Side-chain replacements in an antibody Fv modelled against BolA

Target, the cell division protein BolA from Alteromonadaceae: MNLDEIKSLLAEAIEHEELTVEHEDNYYLAITIVSPLFEGLRSVKRQQMVYQPLNAMIADGTIHAVKIKAFTAEEWRMHKKLNF

Starting Fv: VH: QVQLQQSDAELVKPGASVKISCKASGYTFTNWLLHWAKQKPEQGLEWIGYIITRNGNAKYNEKFKGKATLTADKSSSTAYMQLNSLTSEDSAVYFCKRGRTRHWGQGTTLTVSS VL: DIQMTQSPASLSVSVGETVTITCRASENIDNNLAWYQQKQGKSPQLLVYAASKLADGVPSRFSGSGSGTQYSLKINSLQSEDFGSYYCQHYLDYPFTFGGGTRLEIK

Predicted complex (target, then binder):
Amino acid sequence: MNLDEIKSLLAEAIEHEELTVEHEDNYYLAITIVSPLFEGLRSVKRQQMVYQPLNAMIADGTIHAVKIKAFTAEEWRMHKKLNF
Amino acid sequence: QVQLQQSDAELVKPGASVKISCKASGYTFTNWLLHWAKQKPEQGLEWIGYIITRNGNAKYNEKFKGKATLTADKSSSTAYMQLNSLTSEDSAVYFCKRGRTRHWGQGTTLTVSS
Amino acid sequence: DIQMTQSPASLSVSVGETVTITCRASENIDNNLAWYQQKQGKSPQLLVYAASKLADGVPSRFSGSGSGTQYSLKINSLQSEDFGSYYCQHYLDYPFTFGGGTRLEIK
């Protein structure tokens, strides 16, 4: 699994102010994305937006599991304050 | 092939309104903001605002609040900018743009003539 | 609002010369800066984003640099197709203001 290719795929599919793609362990892809597109969206809808560009890779087994943290810019500022 | 096709040039009288369209293709319309910019020949570019295409909320440069209204139609993948109470200062080329940096429309020339 | 001060406003140069265009932001924009090229009668085209990253298909003679409030676009060994106008723009937060532009003309 090539993280740079996945990051590029997401970066070309969804507007974002921040995007990180990492292995959390051997099985999980951890995605953090900050975007104005998430304003007014509940978590499940945000997750669907991020999953959609990855559907082919999920379907063929290239990606096994994904953890997504999807923030608006305001939520991201609050998240950073609470974590330091 | 991301493409943004803007409506044709407009010649209008002062005090009128105009609605410029920007039809998107080659990508998922609701996954990107649509930005608008103004360019006068002797002036540089000015950022007008953007619309969040999924929910219809817009953010504006304070200079253009009241002048410009941004809307989007998800079913046709088309963004619109309405300009009200036109004066000669509104004569310019107007661009739509996908996202913060990439892909621009071809521009729509607006001429406001008395 | 963050103001972008771009210089010079115009340049007359010959093919083969090296050119540097600068933009100063009125406050730290944390590398949230793009450079655009615009040919007469055409839309702007992205050259550089994130201050220093070349957009796909942009020749390596173009390079962006800088940080904080000071940024530059450099064109090495200028080609005839490089003449036109250049703009910087920050995209830290709205309003996403542009620099005043630089006209690059053949000498």

The site covered target A11, E12, A13, P36, L37, M49 and Q52 in helices, and I14, E15, H16, E39 and L41 in loops. Numbering ran sequentially along each chain and followed no antibody scheme. All structures and binding outcomes here were model predictions, and experiments might show something different.

At the start, heavy-chain N31, W32 and L33 in CDR-H1 lay along target E12 to E15, hydrogen bonding with A13 and E15. In CDR-H2, heavy-chain I52 rested on target P36 and L37, and heavy-chain R54 on target L41 and M49. In CDR-H3, heavy-chain R100 reached target H16 and E17, and heavy-chain R102 formed a salt bridge with target E12. Each trial was built on and compared with the parent, the best design up to that point.

Trial 1, heavy-chain G99→N in CDR-H3, was a predicted regression from the parent. The glycine had only grazed target E15, whereas the asparagine lay against it and formed a hydrogen bond. Next door, heavy-chain R100 lost its hydrogen bond to the target H16 backbone and its contact with E17. A neutral partner for the glutamate apparently offered too little to pay for that rearrangement.

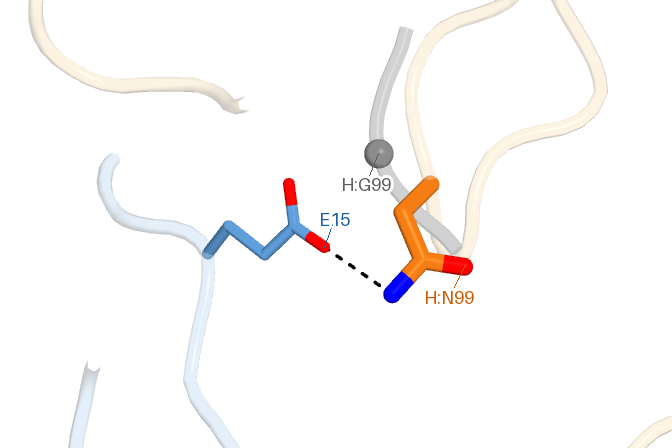
Heavy-chain G99→N beside target E15, with the old side chain in gray, the new one in orange and target residues in blue. Throughout, dashed lines are the polar contacts of just the one model drawn; the text follows the consensus of the predictions, so the two can differ.

In trial 2, with heavy-chain R54→H in CDR-H2 and R98→F in CDR-H3, the modelled grip on the target loosened. The arginine at 54 had lain on target L41 and M49, and the one at 98 had brushed target E12. The variant could not be placed reliably on the target, so its contacts were unknown and neither replacement could be singled out.

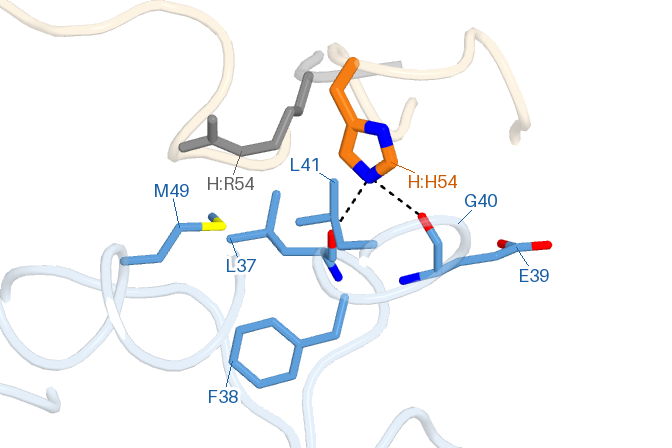
Heavy-chain R54→H with target L37, E39, L41 and M49 among the residues drawn.

Trial 3 examined heavy-chain R102→K, and predicted binding was about level with the parent. Lysine kept the positive charge but held no lasting contact in place of the salt bridge to target E12. That bridge seemed to contribute little, as is common for ion pairs exposed to water.

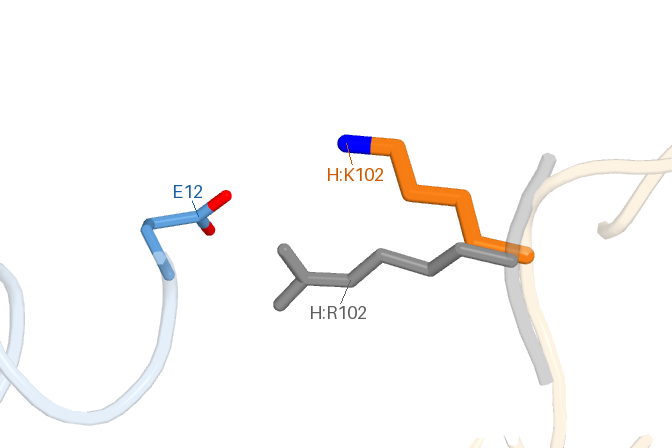
Heavy-chain R102→K near target E12.

Trial 4, heavy-chain R98→T, was a computed step back. The arginine had only skimmed target E12, and the threonine made no consistent contact. Heavy-chain K59 gained a salt bridge with target E39, but heavy-chain W32 lost its hydrogen bond to the target A13 backbone. R98 may have helped indirectly, by supporting the neighbouring loops or by placing positive charge near an acidic surface.

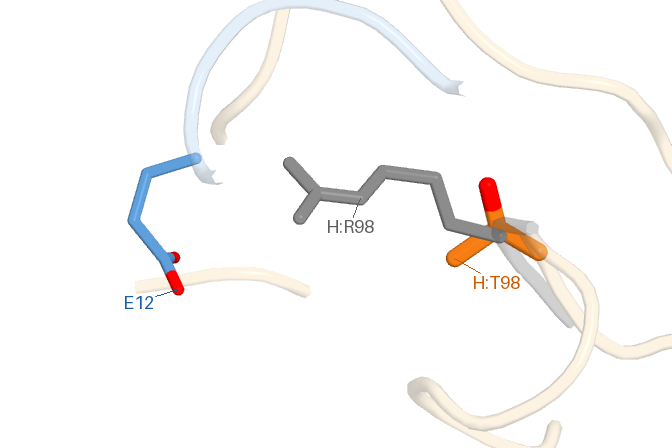
Heavy-chain R98→T near target E12.

In trial 5, with heavy-chain Y50→M in CDR-H2, the predicted grip neither tightened nor loosened appreciably. The tyrosine had been at the fringe of target P36, and the methionine found no stable contact. Heavy-chain R54 left target M49 and hydrogen bonded to the backbone of target L37 and E39, an exchange that appeared roughly even.

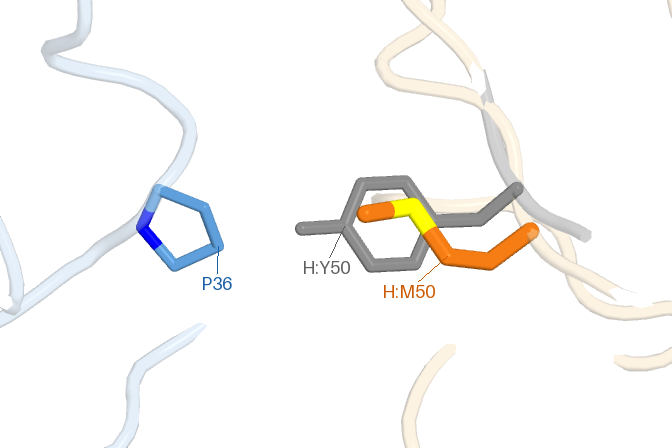
Heavy-chain Y50→M near target P36.

Trial 6 examined heavy-chain Y50→V with R98→N, and the result was a large predicted loss. The original side chains had made only glancing contact, with target P36 and E12 respectively, and the variant yielded no trustworthy complex to explain the drop. Every variant lacking R98 had fared poorly, but the smaller side chain at 50 could also have contributed.

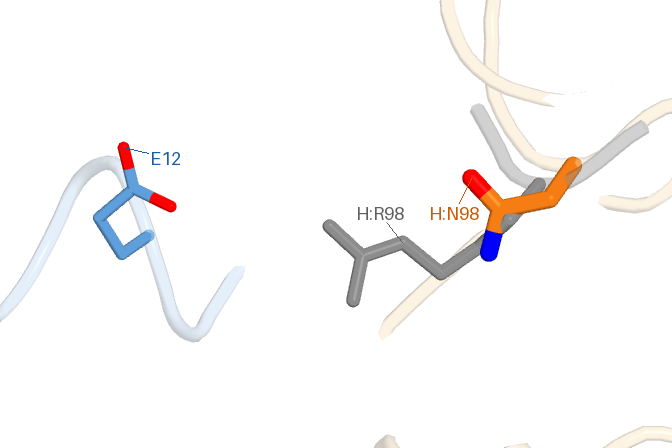
Heavy-chain R98→N near target E12.

Trial 7, heavy-chain G99→S, was a steep regression in predicted binding. The glycine had hardly met target E15, and the serine variant had no dependable bound arrangement, so contacts gave no explanation. Like asparagine, serine may have cost the loop glycine's flexibility without offering a charge in return. The starting design remained the parent.

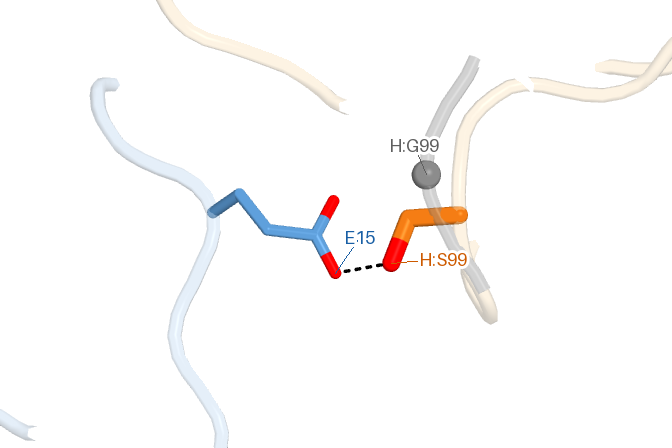
Heavy-chain G99→S beside target E15.

In trial 8, with heavy-chain R54→L and G99→R, the modelled grip tightened. Leucine kept the contacts with target L41 and M49, a nonpolar patch that suited its chemistry. Where glycine had scarcely reached target E15, arginine lay against it, formed a salt bridge and also hydrogen bonded to the target H16 backbone. Heavy-chain R100 gave up target H16 and E17, as it had with asparagine at 99, but this time a charged partner may have compensated. The gain could not be divided between the replacements, and both were carried into the new parent.

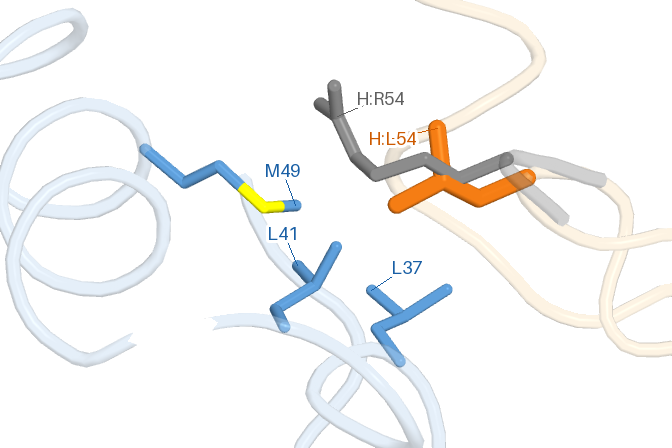
Heavy-chain R54→L with target L37, L41 and M49.

Trial 9 examined heavy-chain T30→S in CDR-H1, and the computed result was near parity. Both side chains sat at the outer limit of contact with target L37 and M49, so the threonine methyl group probably did little. The parent kept T30.

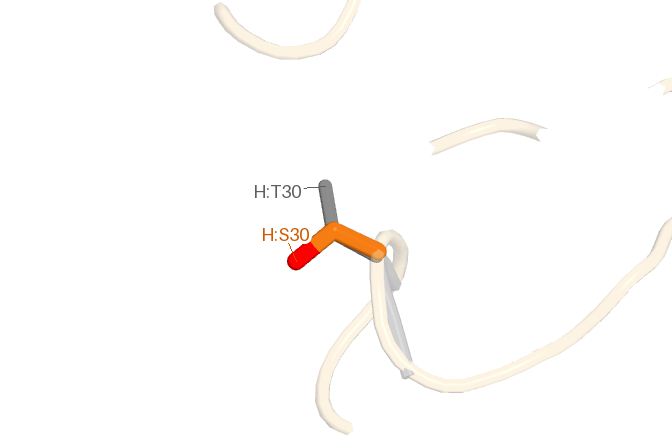
Heavy-chain T30→S, with no target residue close enough to be drawn.

Trial 10, heavy-chain N31→F in CDR-H1, was a large predicted improvement. The asparagine had touched target I14 and hydrogen bonded to the A13 backbone. Phenylalanine gave up that bond, stayed on I14 and extended to target M49 and Q52, while the main-chain hydrogen bond with target E15 survived. Covering this largely nonpolar surface with a ring was evidently worth more than the lost polar contact. F31 joined the parent.

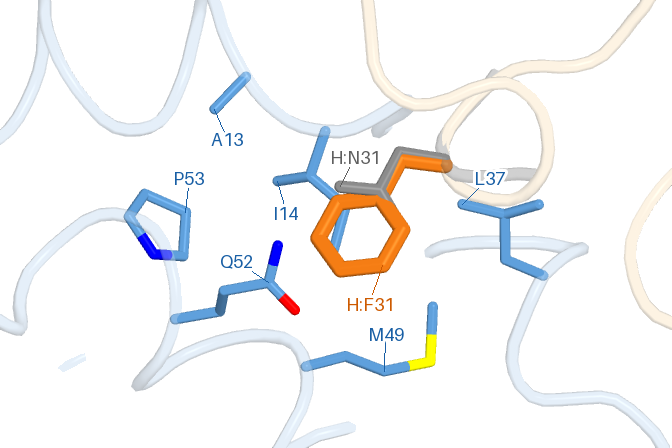
Heavy-chain N31→F among target A13, I14, L37, M49, Q52 and P53.

In trial 11, with heavy-chain L33→R in CDR-H1, the predicted grip tightened. Arginine retained the leucine's backbone hydrogen bond to target E15 and its packing on E15 and P36, and added a salt bridge with E15. Its long stem could apparently stand in for leucine while its tip paired with the acid. Heavy-chain F31 also gained contact with target A13. On the other side of the balance, heavy-chain I52 left target P36, heavy-chain R99 lost its bond to the target H16 backbone, and light-chain D56 came near the like charge of target E12. R33 was carried forward.

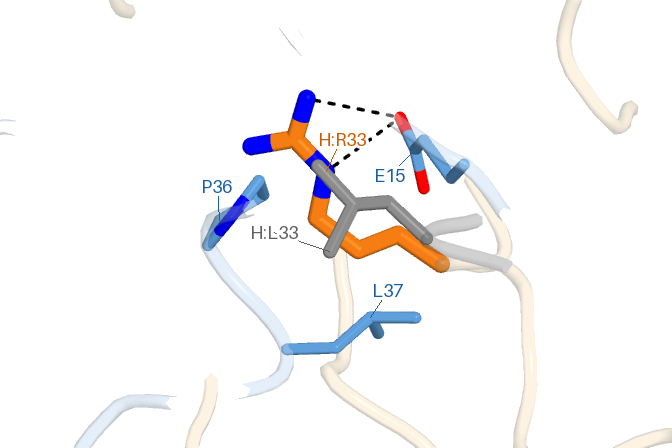
Heavy-chain L33→R with target E15, P36 and L37.

Trial 12 examined heavy-chain L54→V, and predicted binding roughly matched the parent. The shorter valine held target L41 but no longer reached M49. Heavy-chain F31 picked up target P53, heavy-chain N55 bonded to the target E39 backbone, and light-chain D56 was no longer close to target E12, although heavy-chain W32 lost contact with E12. These shifts seemed to cancel, and L54 stayed.

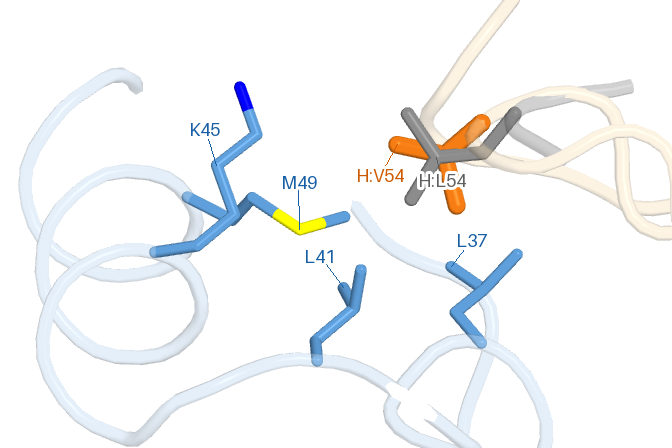
Heavy-chain L54→V with target L37, L41, K45 and M49.

Trial 13, heavy-chain F31→V, was a large computed regression. Valine kept target I14 and the main-chain bond with E15, but lost the ring's contacts with target A13, M49 and Q52. Nonpolar character alone looked insufficient without the reach to span the patch.

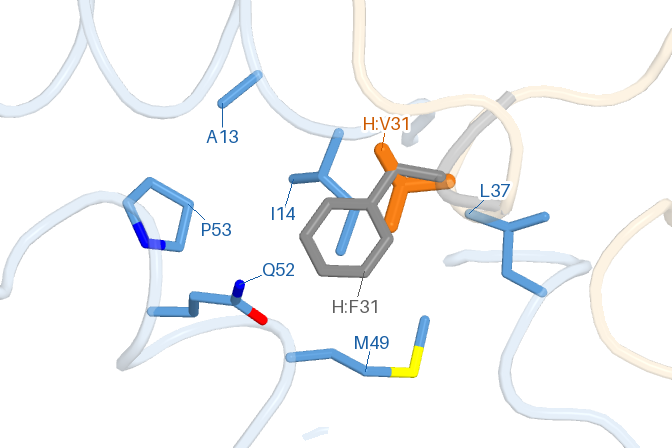
Heavy-chain F31→V among target A13, I14, L37, M49, Q52 and P53.

In trial 14, with heavy-chain F31→I, the modelled grip loosened sharply. No reliable placement emerged to compare with the ring's packing on target A13, I14, M49 and Q52. Isoleucine, branched near the backbone like valine, may have been a poor substitute for a broad, flat side chain.

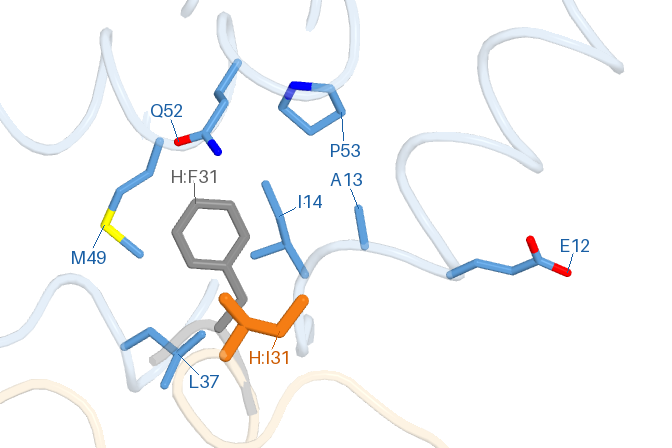
Heavy-chain F31→I with target E12, A13, I14, M49 and Q52 among the residues drawn.

Trial 15 examined heavy-chain R99→Y, and the result was a large predicted loss. The salt bridge with target E15 disappeared and tyrosine made only faint contact there. Heavy-chain R100 regained its hydrogen bond to the target H16 backbone without rescuing the design. This single replacement showed that R99 mattered in this parent and, alongside the asparagine and serine variants, pointed to charge as the likely reason.

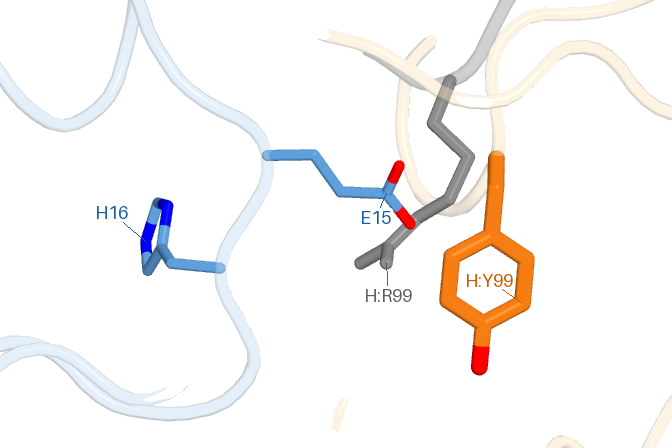
Heavy-chain R99→Y beside target E15 and H16.

Trial 16, heavy-chain F31→N with R99→G, fell far below the parent in predicted binding. Both positions returned to their starting residues. Asparagine recovered its hydrogen bond to the target A13 backbone but did not reach M49 or Q52, and glycine could form no salt bridge with target E15. Heavy-chain R100 touched target E17 again, and light-chain D56 no longer sat near target E12. The retained heavy-chain R33 and L54 did not offset the combined loss.

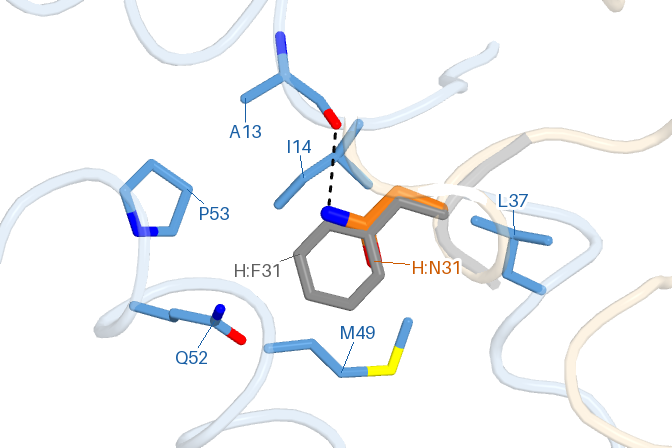
Heavy-chain F31→N among target A13, I14, L37, M49, Q52 and P53.

In trial 17, with heavy-chain F31→G, the computed grip loosened greatly. Only the main-chain bond with target E15 remained at this position. Heavy-chain W32 lost target A13 and hydrogen bonded to the target E12 backbone instead, heavy-chain L54 left target L41, and heavy-chain R99 gained a salt bridge with target E17. The ring had probably helped to seat its neighbours as well as covering the patch itself.

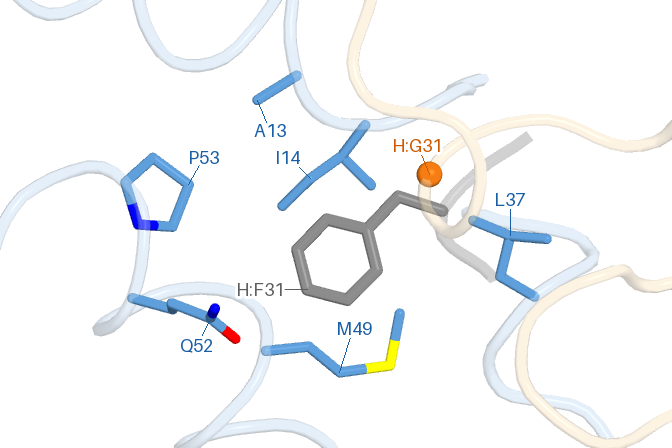
Heavy-chain F31→G among target A13, I14, L37, M49, Q52 and P53.

The best design overall came from trial 11 and carried heavy-chain N31→F, L33→R, R54→L and G99→R. It was predicted to bind far better than the start, with a confidently modelled interface. In that model heavy-chain R100 lay on target A11 and hydrogen bonded to its backbone, and light-chain D56 remained near target E12.

Final Fv: VH: QVQLQQSDAELVKPGASVKISCKASGYTFTFWRLHWAKQKPEQGLEWIGYIITLNGNAKYNEKFKGKATLTADKSSSTAYMQLNSLTSEDSAVYFCKRRRTRHWGQGTTLTVSS VL: DIQMTQSPASLSVSVGETVTITCRASENIDNNLAWYQQKQGKSPQLLVYAASKLADGVPSRFSGSGSGTQYSLKINSLQSEDFGSYYCQHYLDYPFTFGGGTRLEIK

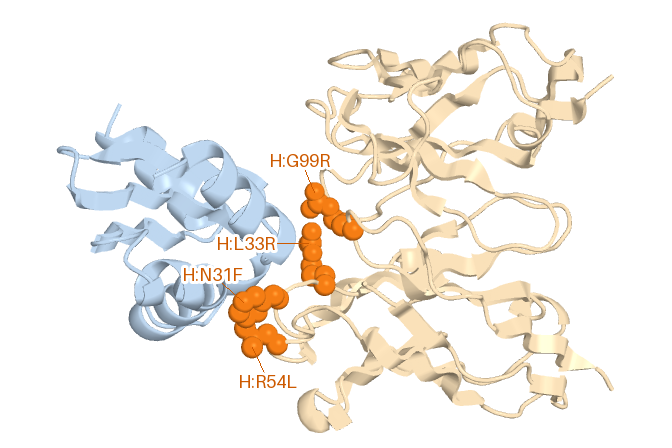
The whole final complex, with the target in pale blue, the binder in pale orange and the side chains that differ from the start as orange spheres.

Against this target, the predictions favored an aromatic ring at heavy-chain 31 spanning target A13, I14, M49 and Q52, and arginines at heavy-chain 33 and 99 pairing with target E15. These surrounded heavy-chain W32, never itself replaced, which lay along target E12 to E15, while CDR-H1 hydrogen bonds ran to target A13 and E15. At heavy-chain 54, leucine and valine served about equally against target L41. Conservative replacements at heavy-chain 30 and 102, and methionine at 50, made little predicted difference when tried. The predictions argued against small or branched aliphatic residues or asparagine at heavy-chain 31, the uncharged residues tried at heavy-chain 99, and removal of heavy-chain R98, despite its minimal contact with the target.